A phenylalanine on a helix of the target, a phage tail assembly protein, is the landmark of this site. It belongs to a hydrophobic patch bordered by acidic and basic side chains, and the binder is a helical minibinder of 84 residues. All structures and binding outcomes here are computational estimates, and none has been measured.

Target sequence: MESLLDSMTITLSRPFIIKGESCDTITIREPKLRDRIMFSNDKSGLEERTATMLARLANLEREDLYALPACDYDQIEAAFNELVKHPKDRHQI

Starting binder sequence: SEALRQEVRREAVRYFGALIDEAIASGSPDYGWEVFLAYMRVSTRIAQPGLSAADLRQIRRDARAVLREKQPELDRLEEELRRQ

The binder's second helix initially lays Trp33, Phe36, Leu37 and Met40 against that phenylalanine, the target's Phe80. Around them, binder Asp30, Arg60 and Arg64 form salt bridges with target Arg36, Glu77 and Glu47, respectively. All edits are to the binder, and each variant is compared with the reference, the best design up to that point.

## M40Y

The modeled complex suggests that M40Y loosens binding. In the reference, binder Met40 lies against target Thr50, Glu77 and Phe80 and hydrogen-bonds to Asn81 through the backbone. With tyrosine, no reliable placement of the binder emerges. A rigid ring may fit poorly where a flexible chain can bend, and Met40 stays.

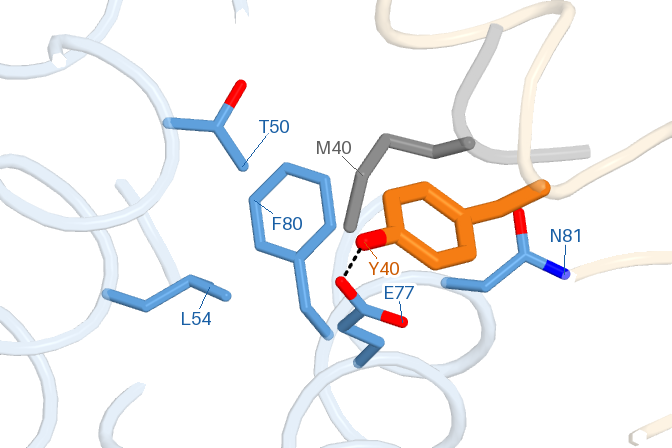
M40Y beside target Thr50, Leu54, Glu77, Phe80 and Asn81, with the old side chain gray, the new one orange and target residues blue. Dashes in these pictures mark polar contacts in a single prediction; the text counts only contacts that most of the models share.

## E78D

The complex bearing E78D is predicted to be about as tight as the reference. Binder Glu78, on the third helix, only grazes target Lys43, and the shorter aspartate has no lasting contact. Binder Phe36 picks up target Met53, to no evident benefit. The edit is not kept.

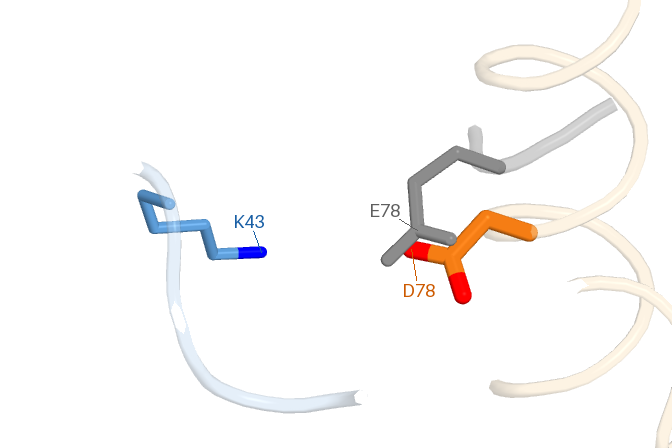
E78D with target Lys43.

## M40H and R64I

When M40H and R64I are modeled together, the complex is destabilized and its arrangement becomes uncertain. Histidine puts a polar ring where Met40 meets target Phe80, while isoleucine cannot form the salt bridge from binder Arg64 to target Glu47. Either could be responsible, and both are dropped.

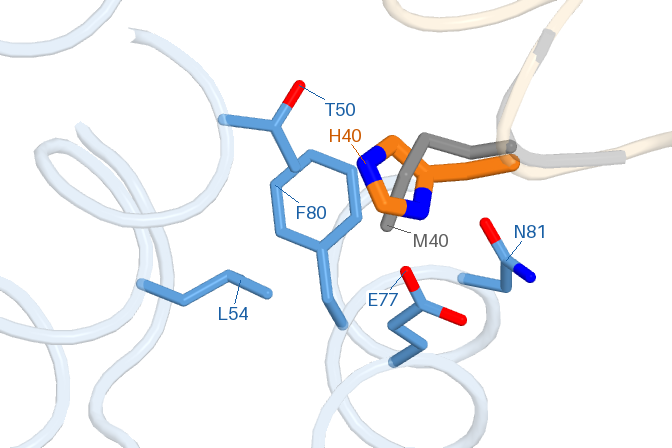
M40H with target Thr50, Leu54, Glu77, Phe80 and Asn81.

## Y31H

Modeling suggests that Y31H tightens binding. The position is on the binder's second helix, but neither tyrosine nor histidine is in steady contact with the target, so the contacts do not explain the gain. This variant becomes the reference.

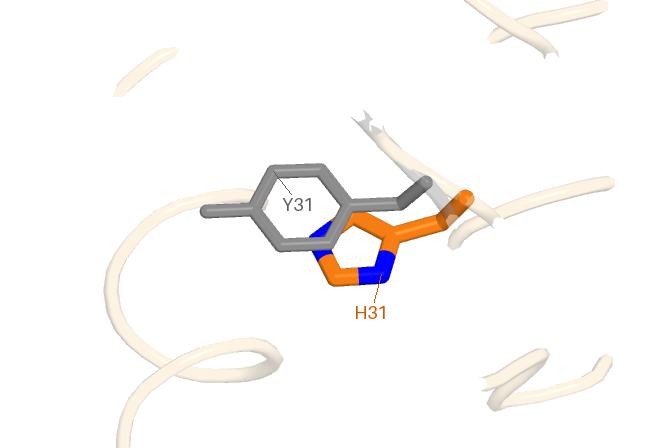
Y31H, with no target residue near enough to draw.

## F36I

The complex with F36I is predicted to be looser. Binder Phe36 reaches target Phe39, Thr50 and Phe80, whereas isoleucine misses Phe80. Binder Tyr39 also loses target Leu46, and binder Met40 loses Thr50 and its backbone hydrogen bond to Asn81, though it now rests against that residue. The broad ring appears to seat its neighbors too, and it is retained.

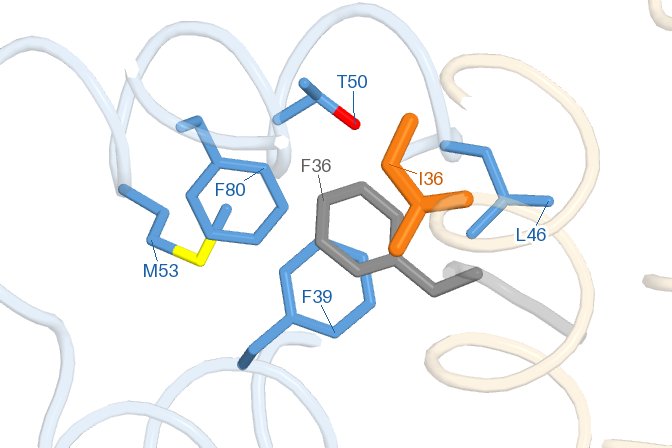
F36I among target Phe39, Leu46, Thr50, Met53 and Phe80.

## Y39F

In the model, Y39F destabilizes the complex. Both rings lie against target Leu46, and the only chemical difference is the tyrosine hydroxyl. The contacts leave the loss unexplained, and the binder keeps Tyr39.

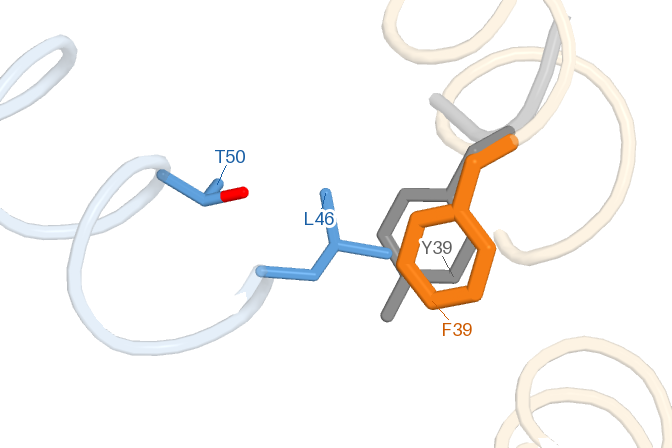
Y39F near target Leu46 and Thr50.

## W33F and R41F

The prediction is that W33F with R41F loosens binding greatly. Binder Trp33 spans target Arg36, Phe39, Met53 and Phe80, while binder Arg41 touches target Asn81. The variant has no dependable bound position. Shrinking such a well-connected ring is a plausible cause, but the edits are not separated, and neither is kept.

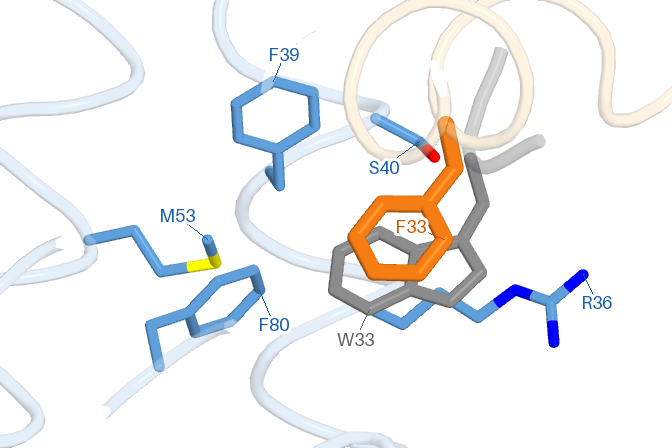
W33F with target Arg36, Phe39, Ser40, Met53 and Phe80.

## D30Q and R41N

The complex carrying D30Q and R41N is expected to be far looser. Glutamine removes the charge that binder Asp30 offers target Arg36, and asparagine shortens the side chain that meets target Asn81. The model cannot place this binder with confidence, so the damage cannot be traced to either edit. The reference stands.

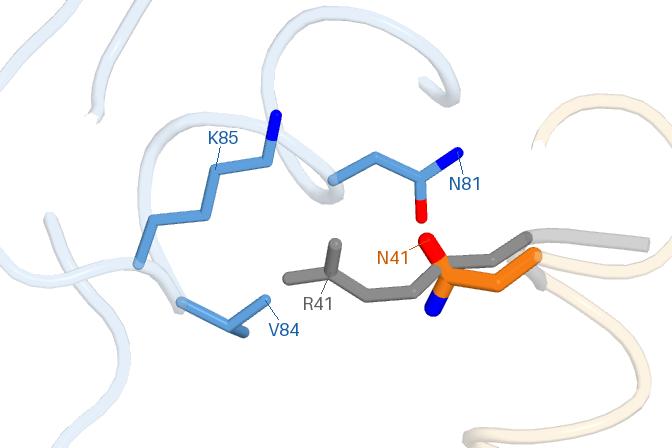
R41N near target Asn81, Val84 and Lys85.

## I24E and L37K

When I24E and L37K are modeled, the complex is greatly stabilized. Binder Ile24, on the first helix, has no steady partner, but glutamate there touches target Ser40 and forms a salt bridge with Arg49. Binder Lys37 keeps the leucine's contact with target Val84 and gives up Phe80.

The binder also shifts, bringing more of its first helix onto the target: Val13 meets target Glu47, Ile20 meets Leu46, and Asp21 makes another salt bridge to Arg49. The third helix loses its bridges from Arg60 and Arg64. Acids gathered around an arginine offer a reasonable explanation, although neither edit is tested alone. Both enter the reference.

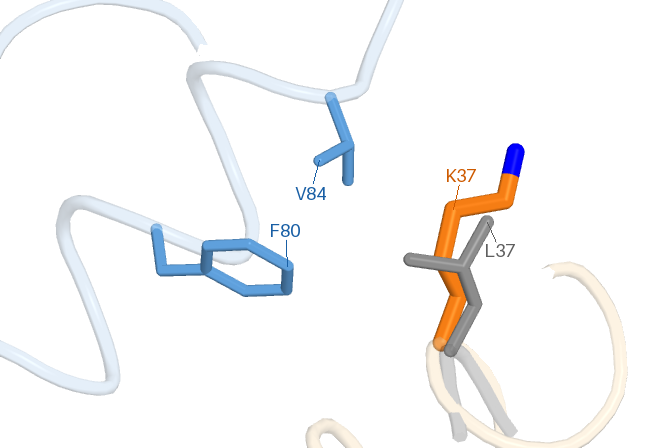
L37K beside target Phe80 and Val84.

## E24K

The modeled complex suggests that E24K loosens binding sharply, and the binder's placement is no longer trustworthy. Lysine replaces the acid paired with target Arg49 and would bring like charges together. This supports the importance of charge here, and Glu24 stays.

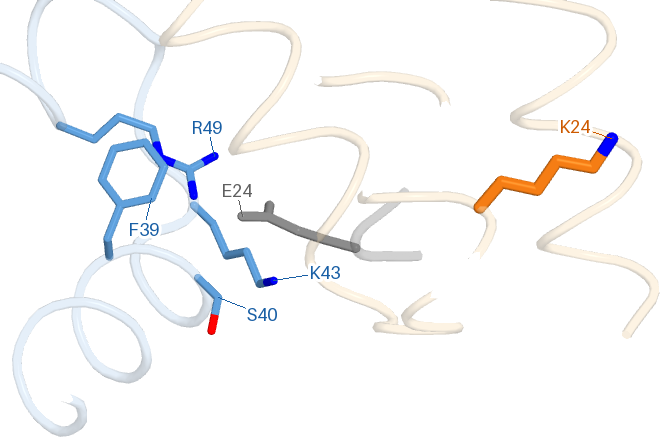
E24K, laid onto the earlier design's pose, with target Phe39, Ser40, Lys43 and Arg49.

## Y15R and K70Q

With Y15R and K70Q, the complex is predicted to be little different. These positions, on the binder's first and third helices, have no lasting target contact before or after. Binder Met40 loses a contact with target Leu54 at no apparent cost. Neither edit is carried forward.

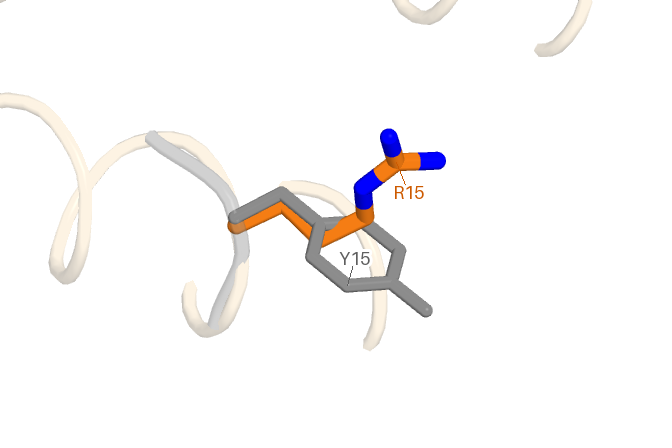
Y15R, with no target residue within drawing range.

## D30K

When D30K is modeled, the complex is essentially unaffected. The salt bridge from binder Asp30 to target Arg36 disappears, and lysine only brushes the arginine. Tolerance of a charge reversal suggests that this bridge contributes little in the present pose, which cautions against blaming D30Q alone for the earlier loss. Asp30 remains.

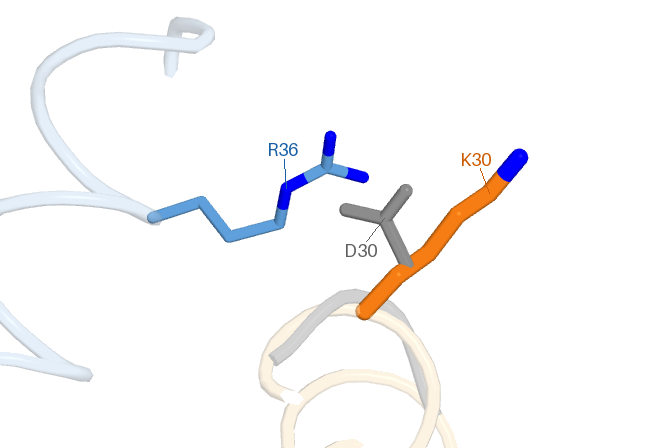
D30K beside target Arg36.

## K37I and E69R

Modeling suggests that K37I with E69R leaves binding about the same. Binder Ile37 regains target Phe80 while keeping Val84, position 69 stays off the interface, and binder Met40 loses target Leu54. Lysine thus seems dispensable at 37, hinting that I24E matters more in the earlier pair. The reference is unchanged.

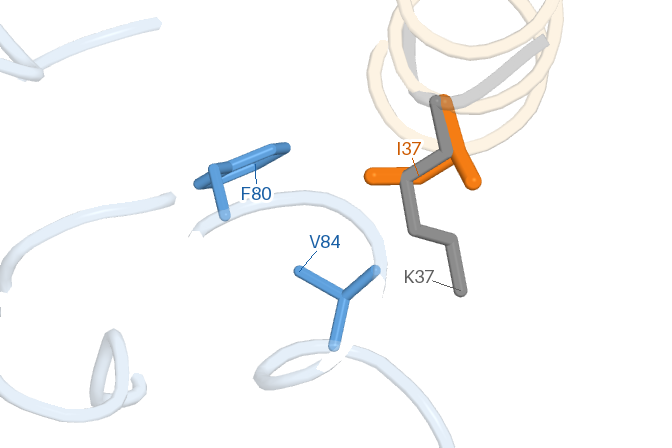
K37I with target Phe80 and Val84.

## P72A

The complex bearing P72A is predicted to be tighter. Neither residue makes steady contact with the target from this spot in the binder's third helix. Alanine suits a helix better than proline does, so an effect through the fold is possible, but the contacts offer no explanation. P72A joins the reference.

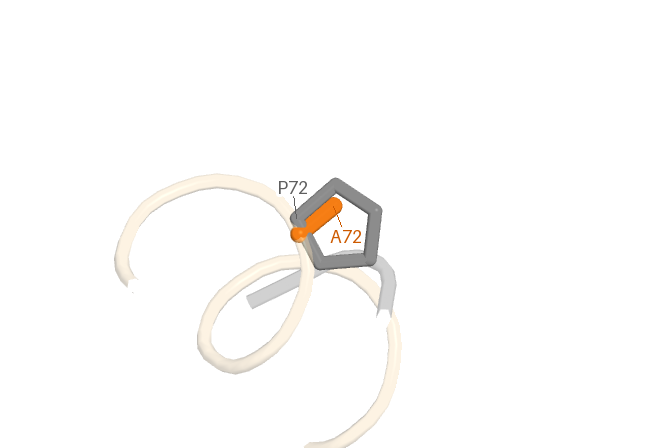
P72A, with no target residue close enough to show.

## A18R and T44V

In the model, A18R with T44V has little effect on the complex. Binder position 18 has no steady partner either way. Valine lacks the hydroxyl with which binder Thr44 hydrogen-bonds to target Asn81, and it leans on Glu77 instead. The new packing may offset the lost bond. Neither edit is adopted.

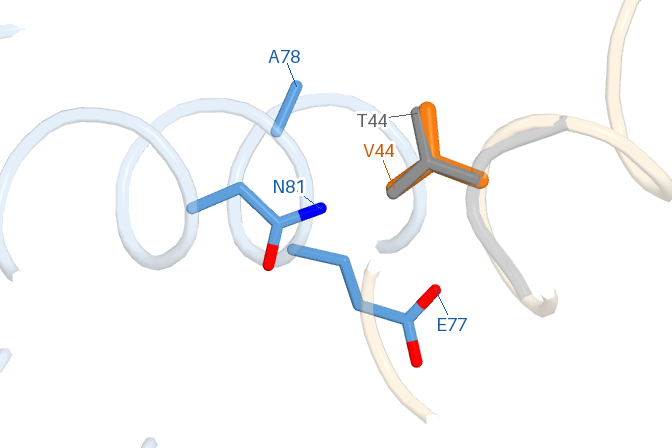
T44V near target Glu77, Ala78 and Asn81.

## R41L

The prediction is that R41L does not appreciably change binding. Binder Arg41 by now only skims target Asn81, and leucine sits more fully against it. In this pose the position seems to need no charge and to gain little from added packing. Arg41 stays.

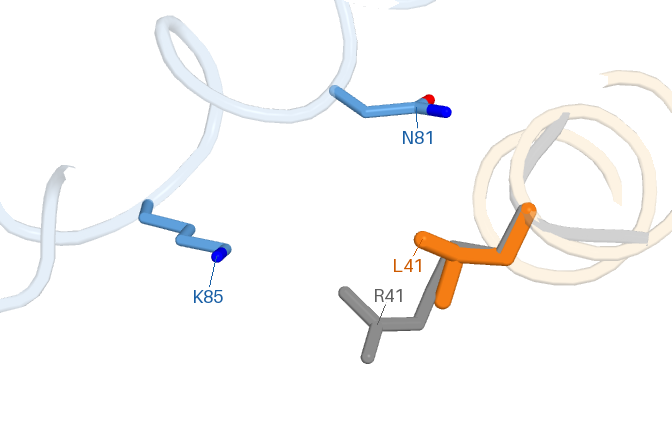
R41L with target Asn81 and Lys85.

## V13H and W33L

The complex with V13H and W33L is expected to be looser. Binder His13 keeps the valine's contact with target Glu47, hydrogen-bonds to its backbone and adds Leu46. Binder Leu33, however, retains only target Arg36, giving up Phe39, Met53 and Phe80, and binder Phe36 also loses Met53. The uncovered hydrophobic patch is the likelier cause, though the edits come together. Both are discarded.

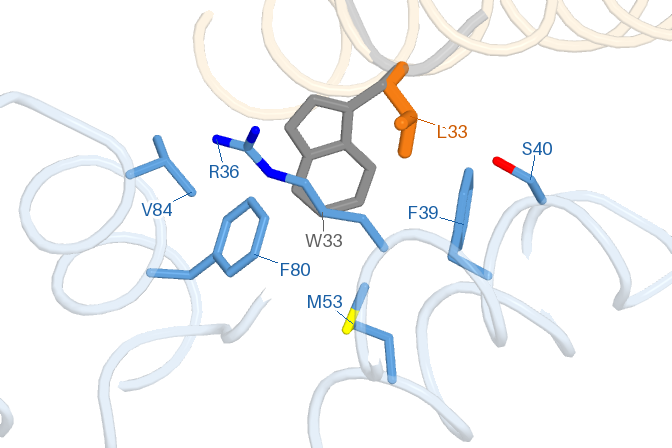
W33L with target Arg36, Phe39, Ser40, Met53, Phe80 and Val84.

## V13I

When V13I is modeled, the complex is about as stable as before. Both side chains rest against target Glu47, and the extra carbon finds no new partner. The binder keeps Val13.

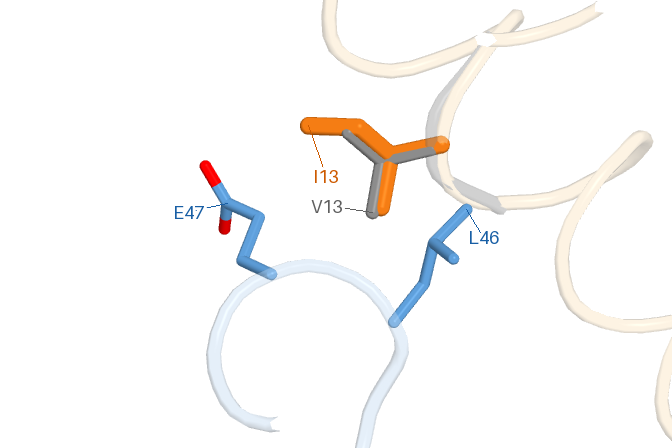
V13I near target Leu46 and Glu47.

## S43R

The modeled complex suggests that S43R leaves binding much as it is. Binder Ser43 hydrogen-bonds to target Glu77, while arginine lies against that residue and forms salt bridges with both it and Glu47. The cost of desolvating and ordering a long charged side chain may cancel the benefit. The edit is not kept.

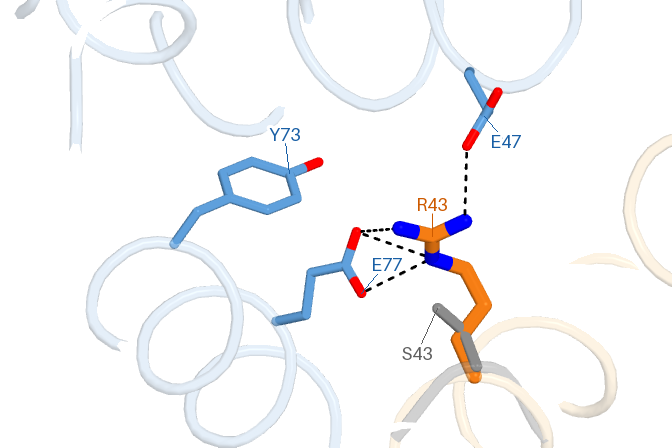
S43R with target Glu47, Tyr73 and Glu77.

## What the target favors

The best design overall carries I24E, Y31H, L37K and P72A. It is predicted to bind far better than the starting design, with a confidently modeled interface.

Final binder sequence: SEALRQEVRREAVRYFGALIDEAEASGSPDHGWEVFKAYMRVSTRIAQPGLSAADLRQIRRDARAVLREKQAELDRLEEELRRQ

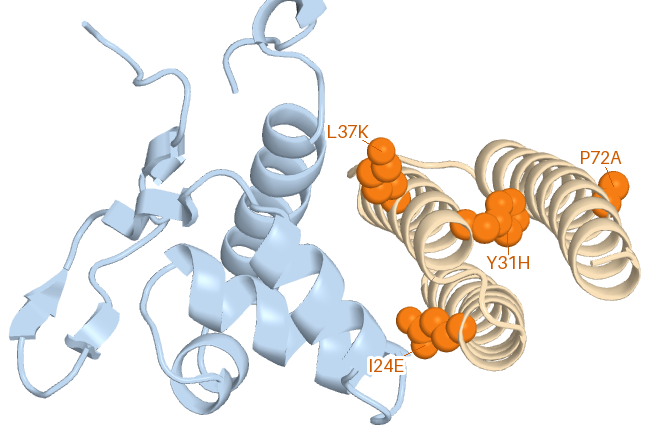
The whole final complex, with the target pale blue, the binder pale orange and side chains that differ from the start shown as orange spheres.

The predictions favor large aromatic side chains at binder positions 33 and 36, covering target Phe39, Met53 and Phe80, with flexible Met40 alongside on Thr50, Glu77 and Phe80. Binder Ile20 and Tyr39 cover target Leu46, and tyrosine is preferred to phenylalanine at 39. They also favor acids on the first helix: in the final model, binder Asp21 and Glu24 both pair with target Arg49, and Glu24 reaches Lys43 as well.

The rim appears more forgiving. Binder Ser43 and Thr44 hydrogen-bond to target Glu77 and Asn81, and binder Ala47 touches Asp74, but the substitutions tried at 43 and 44 change little, as do those at 30, 37 and 41 in the shifted pose. His31 and Ala72 are favored despite having no steady contact with the target.

The predictions argue against a positive charge at 24 and a smaller side chain at 36. Rings at 40 and smaller residues at 33 also look unpromising, though the evidence at 33 comes only from paired edits.